# Antibody variants against an Enterobacterales immunity protein

The target is an immunity protein from Enterobacterales, or one domain of it. The site is mostly helical, with some strand and loop residues.

Target sequence: MSIMEKIIQNETVEDVLLAFTPNTAYQGIERMYVRYRFNIVSNRELLFTYQRLIKEAKLAEDEKGHTLKGPNWKEPKFVTDKKYGVE

Starting antibody Fv: VH: EVQLVQSGAEVKKPGESLKISCKGSGYTFTDYIIGWVRQMPGKGLEWMGIIYPEDSEERYSPSFQGQVTISADKSITTAYLQWSSLKASDTAMYYCARSKFYSLIIARHWGQGTLVTVSS VL: DIVMTQTPLSSPVTLGQPASISCRSSQSLVYNDEYTLLYWLQQRPGQPPRLLIYEASNRASGVPDRFSGSGAGTDFTLKISRVEAEDVGVYYCMQGLKFQETFGGGTKVEIK

Here is the predicted structure of the unmutated complex.
Amino acid sequence: MSIMEKIIQNETVEDVLLAFTPNTAYQGIERMYVRYRFNIVSNRELLFTYQRLIKEAKLAEDEKGHTLKGPNWKEPKFVTDKKYGVE
Amino acid sequence: EVQLVQSGAEVKKPGESLKISCKGSGYTFTDYIIGWVRQMPGKGLEWMGIIYPEDSEERYSPSFQGQVTISADKSITTAYLQWSSLKASDTAMYYCARSKFYSLIIARHWGQGTLVTVSS
Amino acid sequence: DIVMTQTPLSSPVTLGQPASISCRSSQSLVYNDEYTLLYWLQQRPGQPPRLLIYEASNRASGVPDRFSGSGAGTDFTLKISRVEAEDVGVYYCMQGLKFQETFGGGTKVEIK
């Protein structure tokens, strides 16, 4: 099981989006959920979590639709704690 | 300006192969999914499948799994819909659409459509 | 599959008069007790579909205010307060609650 698969399986959708979408296109993260936890995509949880994070200013989008850290962004605990041994 | 430009109308016979195209411009092609929608004559819309152009991963509606192939060439910002052996029931209008999300529920940019006619 | 049923099939209307289109889903379209995942599309003659209304009642960007959506649960209505010539076309409801998305059969609006 890859590190990315472990993260997708074990961390919250919110924390995964906060950790990765500012550095990776949203589509790339959605593809990981399609691959590893399809129900999160098919039940719309990924979509509405992403939209909520934009609404709460934890994430933002630029004019071209790229995802940025929003004013209320905070690093997820699993990243701060280096839970998976990287970065 | 965001544009999706599809290849021209096709008239084919049953059993022939066909590949139609959808060229995106005015945006970063790999940041969005491309989906395909079928509209049979006088009928409503049917979701067929999608592709993630960055790595060419595709997903199909169950009704279309194994019936068509969706592909993309990101170097020329183009997605494709392909049949290996056309049937008369494939006669329809085919649309591509761009969306940021897995489904087409909020797609705001559509191609102009490609009419495919399959008859003996 | 969630079945979407539209009525009427055809709605001939005099210019400047209202039009009303109904859509019924085979199950509730409410997500997480918060969102109603019902969408309306417009398809003008010879054109691709265009999103009109998202989440039952919200107009998409650039959609005139003569278009309004309403409804909850399983019963939904699209209204055009004053039909204009450019509103001729076919209107579809669509559910976004479950993959794979499904569409109503369409309602043709035409000028009589």

All structures and outcomes here are model predictions, not experimental results. Numbering is sequential along each chain. Each variant is built from and compared with the reference, the best design so far.

## Heavy-chain Y52S, light-chain K98N and E101D

Problem: Heavy-chain Y52 lies against target Q27 and R31 and hydrogen-bonds to E30. Light-chain K98 grazes target S42 and R44, and light-chain E101 salt-bridges R44. What do these mutations do to predicted affinity?

Solution: They lower it. No reliable pose emerges, so contacts cannot explain why.

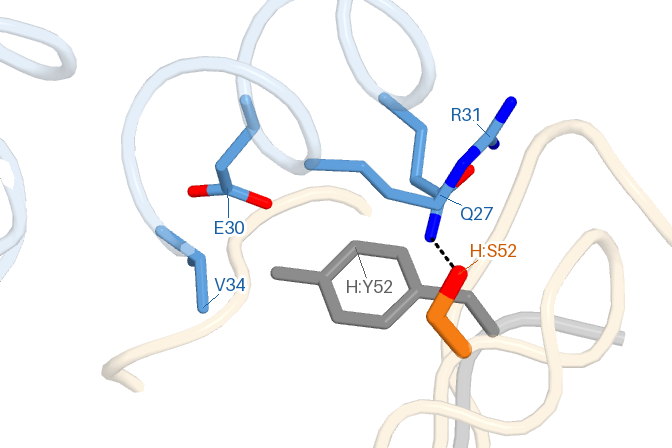
Heavy-chain Y52S near target Q27, E30 and R31, with the old side chain gray, the new one orange and target residues blue. The close-ups each come from a single predicted structure, whose polar contacts are dashed; the discussion ignores those that don't recur across predictions.

## Heavy-chain F101T

Problem: This phenylalanine touches target Y26, L47 and Y50. Is threonine predicted to be affinity-enhancing, affinity-reducing or affinity-neutral?

Solution: Affinity-neutral in the model, so the reference stays. Threonine keeps only the L47 contact, suggesting the ring is dispensable.

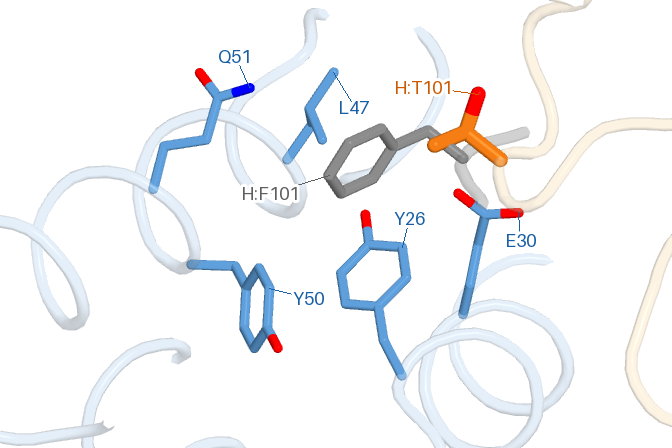
Heavy-chain F101T near target Y26, L47 and Y50.

## Heavy-chain Y52K, light-chain L97F

Problem: Heavy-chain Y52 engages target Q27, E30 and R31, while light-chain L97 skims target S42 and R44. What is the expected binding outcome?

Solution: Likely impaired relative to the reference. The pose is too uncertain to show a cause.

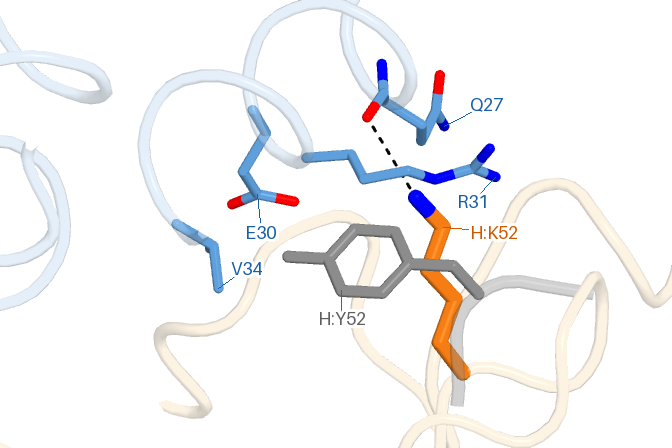
Heavy-chain Y52K near target Q27, E30 and R31.

## Heavy-chain D31S, light-chain G96Y and E101D

Problem: Heavy-chain D31 hydrogen-bonds to target H66. The light-chain G96 backbone and light-chain E101 both hold target R44. What happens to predicted affinity?

Solution: It holds steady, and the reference stays. The serine's backbone bonds to target Q27. Tyrosine keeps the backbone bond and rests against target R44 and L47. Aspartate preserves the salt bridge, so a shorter acid seems tolerable.

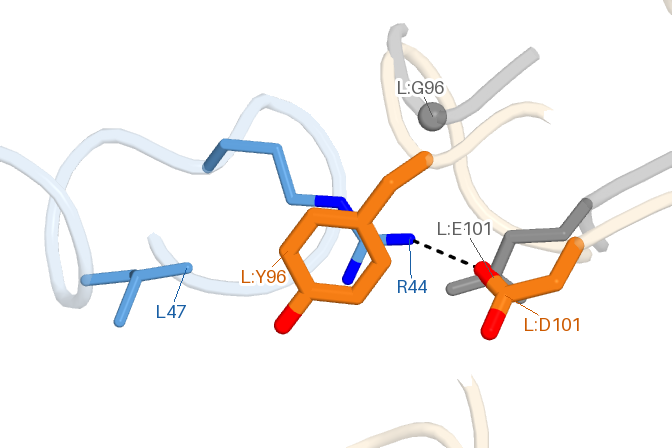
Light-chain G96Y and E101D near target R44 and L47.

## Heavy-chain K100P, light-chain F99I

Problem: Heavy-chain K100 touches target Y26 and bonds to the G65 backbone. Light-chain F99 contacts target F38 and S42. How should this pair be categorised?

Solution: Predicted affinity-reducing, with no dependable pose. Proline may distort the CDR-H3 loop, but either mutation could be responsible.

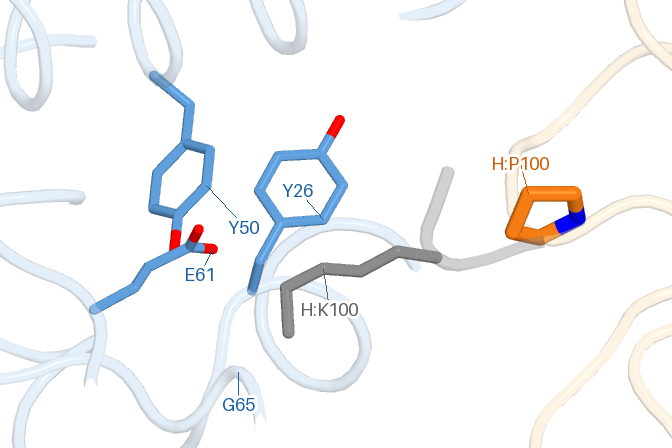
Heavy-chain K100P near target Y26, E61 and G65.

## Heavy-chain Y32E and Y52L, light-chain Y35F

Problem: Heavy-chain Y32 bonds to the target K64 backbone, heavy-chain Y52 engages target Q27, E30 and R31, and light-chain Y35 touches target F48. How is binding expected to compare?

Solution: Likely comparable to the reference, which stays. Neither new heavy-chain residue makes lasting contact, and heavy-chain D55 and E57 lose their salt bridges. Other contacts may compensate: the phenylalanine touches target F48 and Q51, and heavy-chain D31 pairs with target R31.

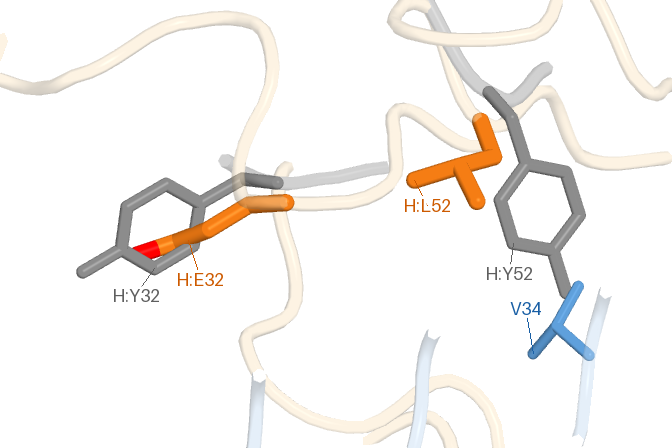
Heavy-chain Y52L and Y32E with target V34, the old binder laid onto the new pose.

## Heavy-chain R59I and Y102F

Problem: The arginine bonds to the target V34 backbone and touches F38. The tyrosine contacts target E30, V34, F38 and V41. What do the mutations do to predicted affinity?

Solution: They raise it, and this variant becomes the reference. Isoleucine sits against V34, while phenylalanine retains E30, F38 and V41. Less polar side chains plausibly suit this hydrophobic patch, though neither mutation is tested alone.

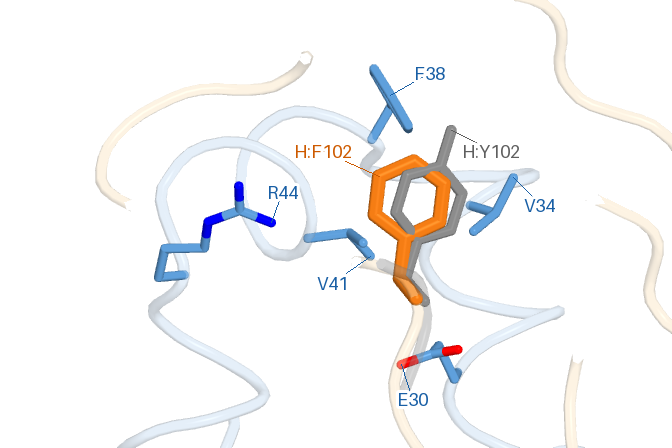
Heavy-chain Y102F near target E30, F38 and V41.

## Heavy-chain E57L

Problem: This glutamate forms a salt bridge with target R35. Is leucine predicted to enhance, reduce or preserve affinity?

Solution: It is predicted to enhance it and is carried forward. Leucine lies along target R31, V34 and R35, and heavy-chain I59 reaches target F38. Covering the valine and the arginines' hydrocarbon stems probably outweighs the lost charge pair.

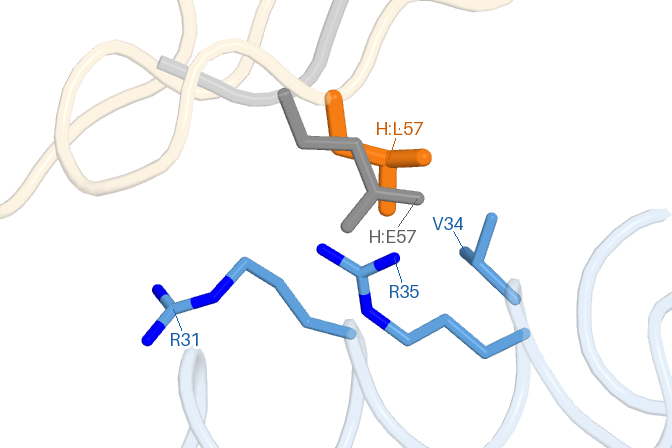
Heavy-chain E57L near target R31, V34 and R35.

## Heavy-chain D31L and F102E

Problem: The aspartate's backbone now bonds to target Q27, and the phenylalanine contacts target E30, F38 and V41. What binding outcome is expected?

Solution: Likely impaired relative to the reference. Leucine touches target H66. Glutamate gains a salt bridge with target R44, but loses F38 and sits near the negative E30. Repulsion and lost packing are plausible causes, though leucine may contribute.

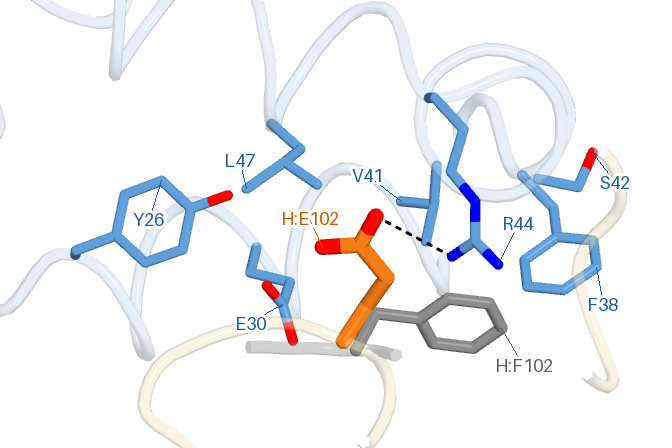
Heavy-chain F102E near target E30, F38 and R44.

## Heavy-chain Y32W and S103F, light-chain L37F

Problem: Heavy-chain Y32 and S103 only brush target Q27 and R44, respectively. Light-chain L37 rests on target F48. What happens to predicted affinity?

Solution: It rises, and all three mutations enter the reference. Heavy-chain W32 meets target G65 and heavy-chain F103 lies against target R44, while light-chain F37 merely grazes target R44 and L47. The larger heavy-chain rings may fill unused space.

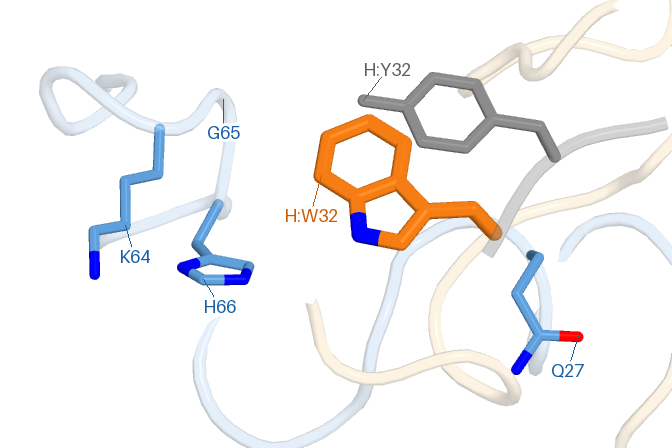
Heavy-chain Y32W near target Q27, K64 and G65.

## Heavy-chain W32Y and F103S

Problem: The tryptophan contacts target G65, and the phenylalanine target R44. How should reverting both be categorised?

Solution: Predicted affinity-reducing. The restored residues hardly reach the target, suggesting that at least one of the larger side chains matters.

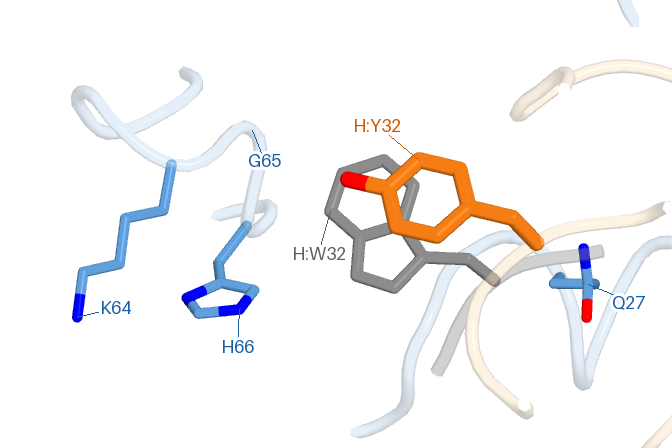
Heavy-chain W32Y near target Q27, K64 and G65.

## Heavy-chain F103S, light-chain F37L

Problem: Heavy-chain F103 lies against target R44, while light-chain F37 skims target R44 and L47. How is binding expected to compare?

Solution: Likely impaired relative to the reference. Leucine regains target F48, but serine scarcely reaches R44. Both paired reversions include heavy-chain F103S, which implicates that ring without isolating it.

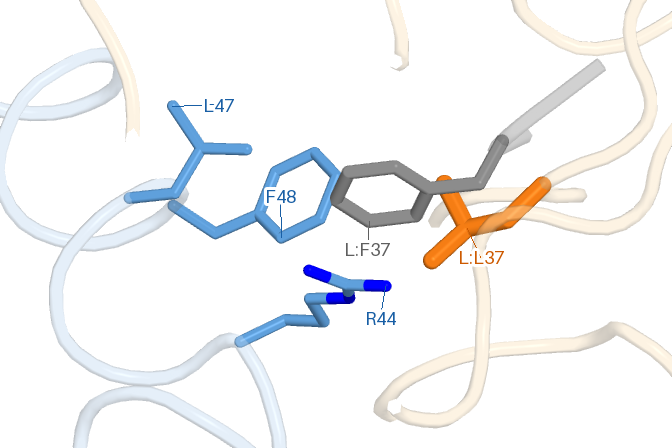
Light-chain F37L near target R44, L47 and F48.

## Heavy-chain F101S, light-chain F99E

Problem: Heavy-chain F101 contacts target Y26, L47 and Y50. Light-chain F99 touches target S42, and their backbones hydrogen-bond. What do the mutations do to predicted affinity?

Solution: They lower it sharply. Serine touches L47 and bonds to target E30. Glutamate stays against S42 without the backbone bond. Replacing two rings with polar groups probably sacrifices hydrophobic burial, though each one's share is unknown.

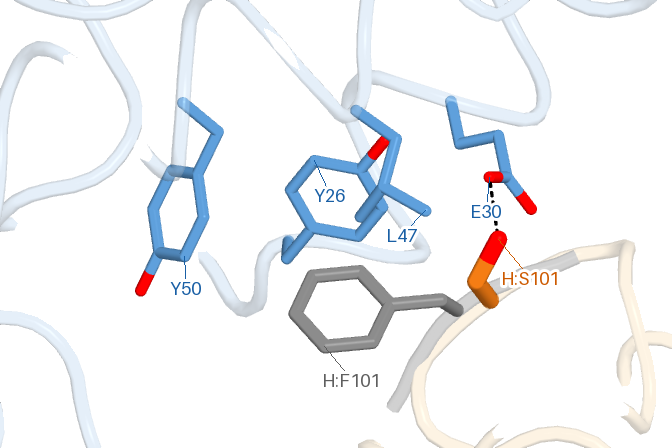
Heavy-chain F101S near target Y26, E30 and L47.

## Heavy-chain F101G and F102Y

Problem: The first ring touches target Y26, L47 and Y50, and the second target F38 and V41. Which affinity category fits this pair?

Solution: Affinity-reducing, by prediction. Glycine makes only glancing contact, and tyrosine touches target E30 and V41 but not F38. Lost packing, a looser loop or the added hydroxyl could each contribute.

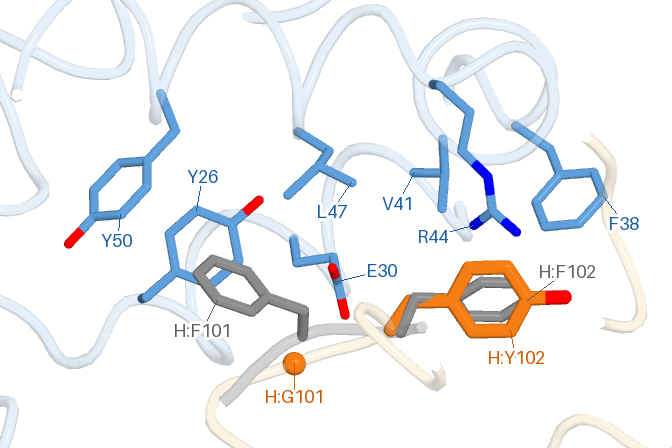
Heavy-chain F102Y and F101G near target Y26, E30, F38 and V41.

## Heavy-chain F101T, light-chain F37L

Problem: Heavy-chain F101 sits against target Y26, L47 and Y50, while light-chain F37 brushes target R44 and L47. What is the expected binding outcome?

Solution: Likely improved, and this variant becomes the reference. Threonine keeps Y26 and L47, leucine settles against R44, and heavy-chain D31 bonds to target H66. Threonine alone is neutral in the starting design, so the gain may reflect the leucine or the changed surroundings.

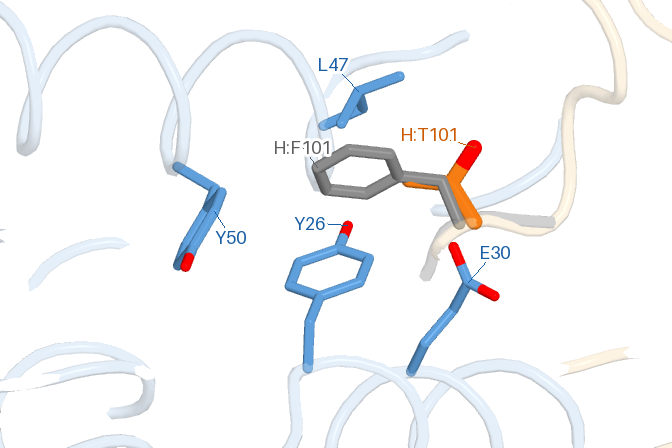
Heavy-chain F101T near target Y26, L47 and Y50.

## Heavy-chain D55L

Problem: This aspartate salt-bridges target R31 and R35. What does leucine do to predicted affinity?

Solution: It lowers it sharply. Leucine still touches R31, but both salt bridges vanish. These arginines probably need a negative partner here, especially with heavy-chain position 57 already uncharged.

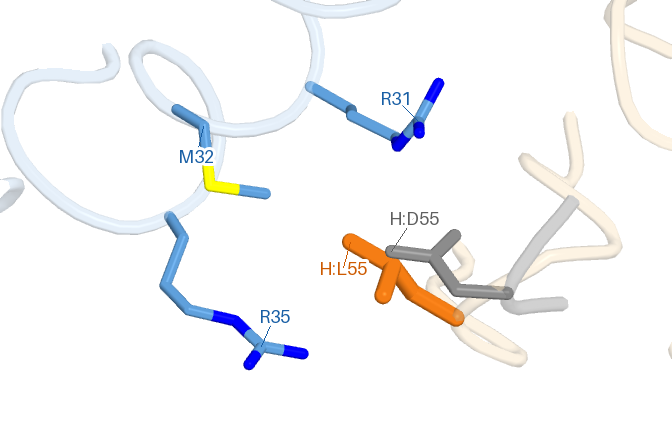
Heavy-chain D55L near target R31, M32 and R35.

## The resulting design and what the target wants

The best design carries heavy-chain Y32W, E57L, R59I, F101T, Y102F and S103F with the original light chain. Its predicted binding is far better than that of the start.

Final sequence: VH: EVQLVQSGAEVKKPGESLKISCKGSGYTFTDWIIGWVRQMPGKGLEWMGIIYPEDSLEIYSPSFQGQVTISADKSITTAYLQWSSLKASDTAMYYCARSKTFFLIIARHWGQGTLVTVSS VL: DIVMTQTPLSSPVTLGQPASISCRSSQSLVYNDEYTLLYWLQQRPGQPPRLLIYEASNRASGVPDRFSGSGAGTDFTLKISRVEAEDVGVYYCMQGLKFQETFGGGTKVEIK

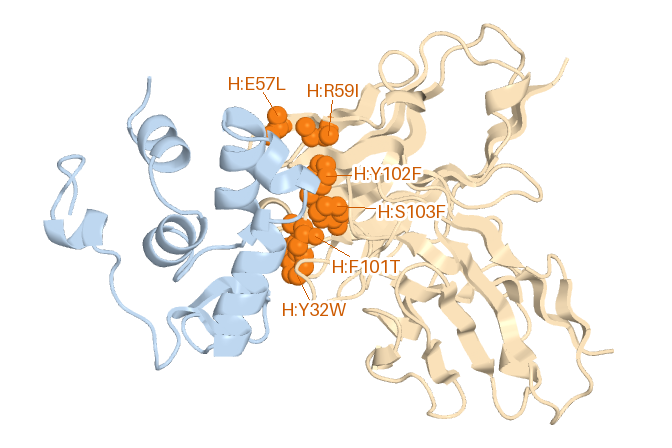
The final complex, with the target pale blue, the binder pale orange and side chains that differ from the start as orange spheres.

The predictions favor hydrophobic side chains over target V34, F38 and V41, supplied by heavy-chain L57, I59 and F102. Beside them, they favor an acid at heavy-chain 55 to pair with target R31 and R35. The evidence is clearest at heavy-chain 55 and 57, each mutated alone: the same exchange of acid for leucine hurts at 55 and helps at 57.

Combined mutations suggest keeping a ring at heavy-chain 103 against target R44, while the separate value of heavy-chain W32 is unresolved. Threonine suffices at heavy-chain 101, facing target Y26 and L47. Heavy-chain Y52 bonds to target E30, although one variant tolerates leucine there. Light-chain Y31, Y35, L37 and F99 complete the interface around target S42, R44 and F48.

The predictions argue against removing the charge at heavy-chain 55. Less certainly, because other mutations accompany them, they disfavor serine or lysine at heavy-chain 52, proline at heavy-chain 100, serine or glycine at heavy-chain 101, an acid at heavy-chain 102 beside target E30, and loss of the ring at light-chain 99.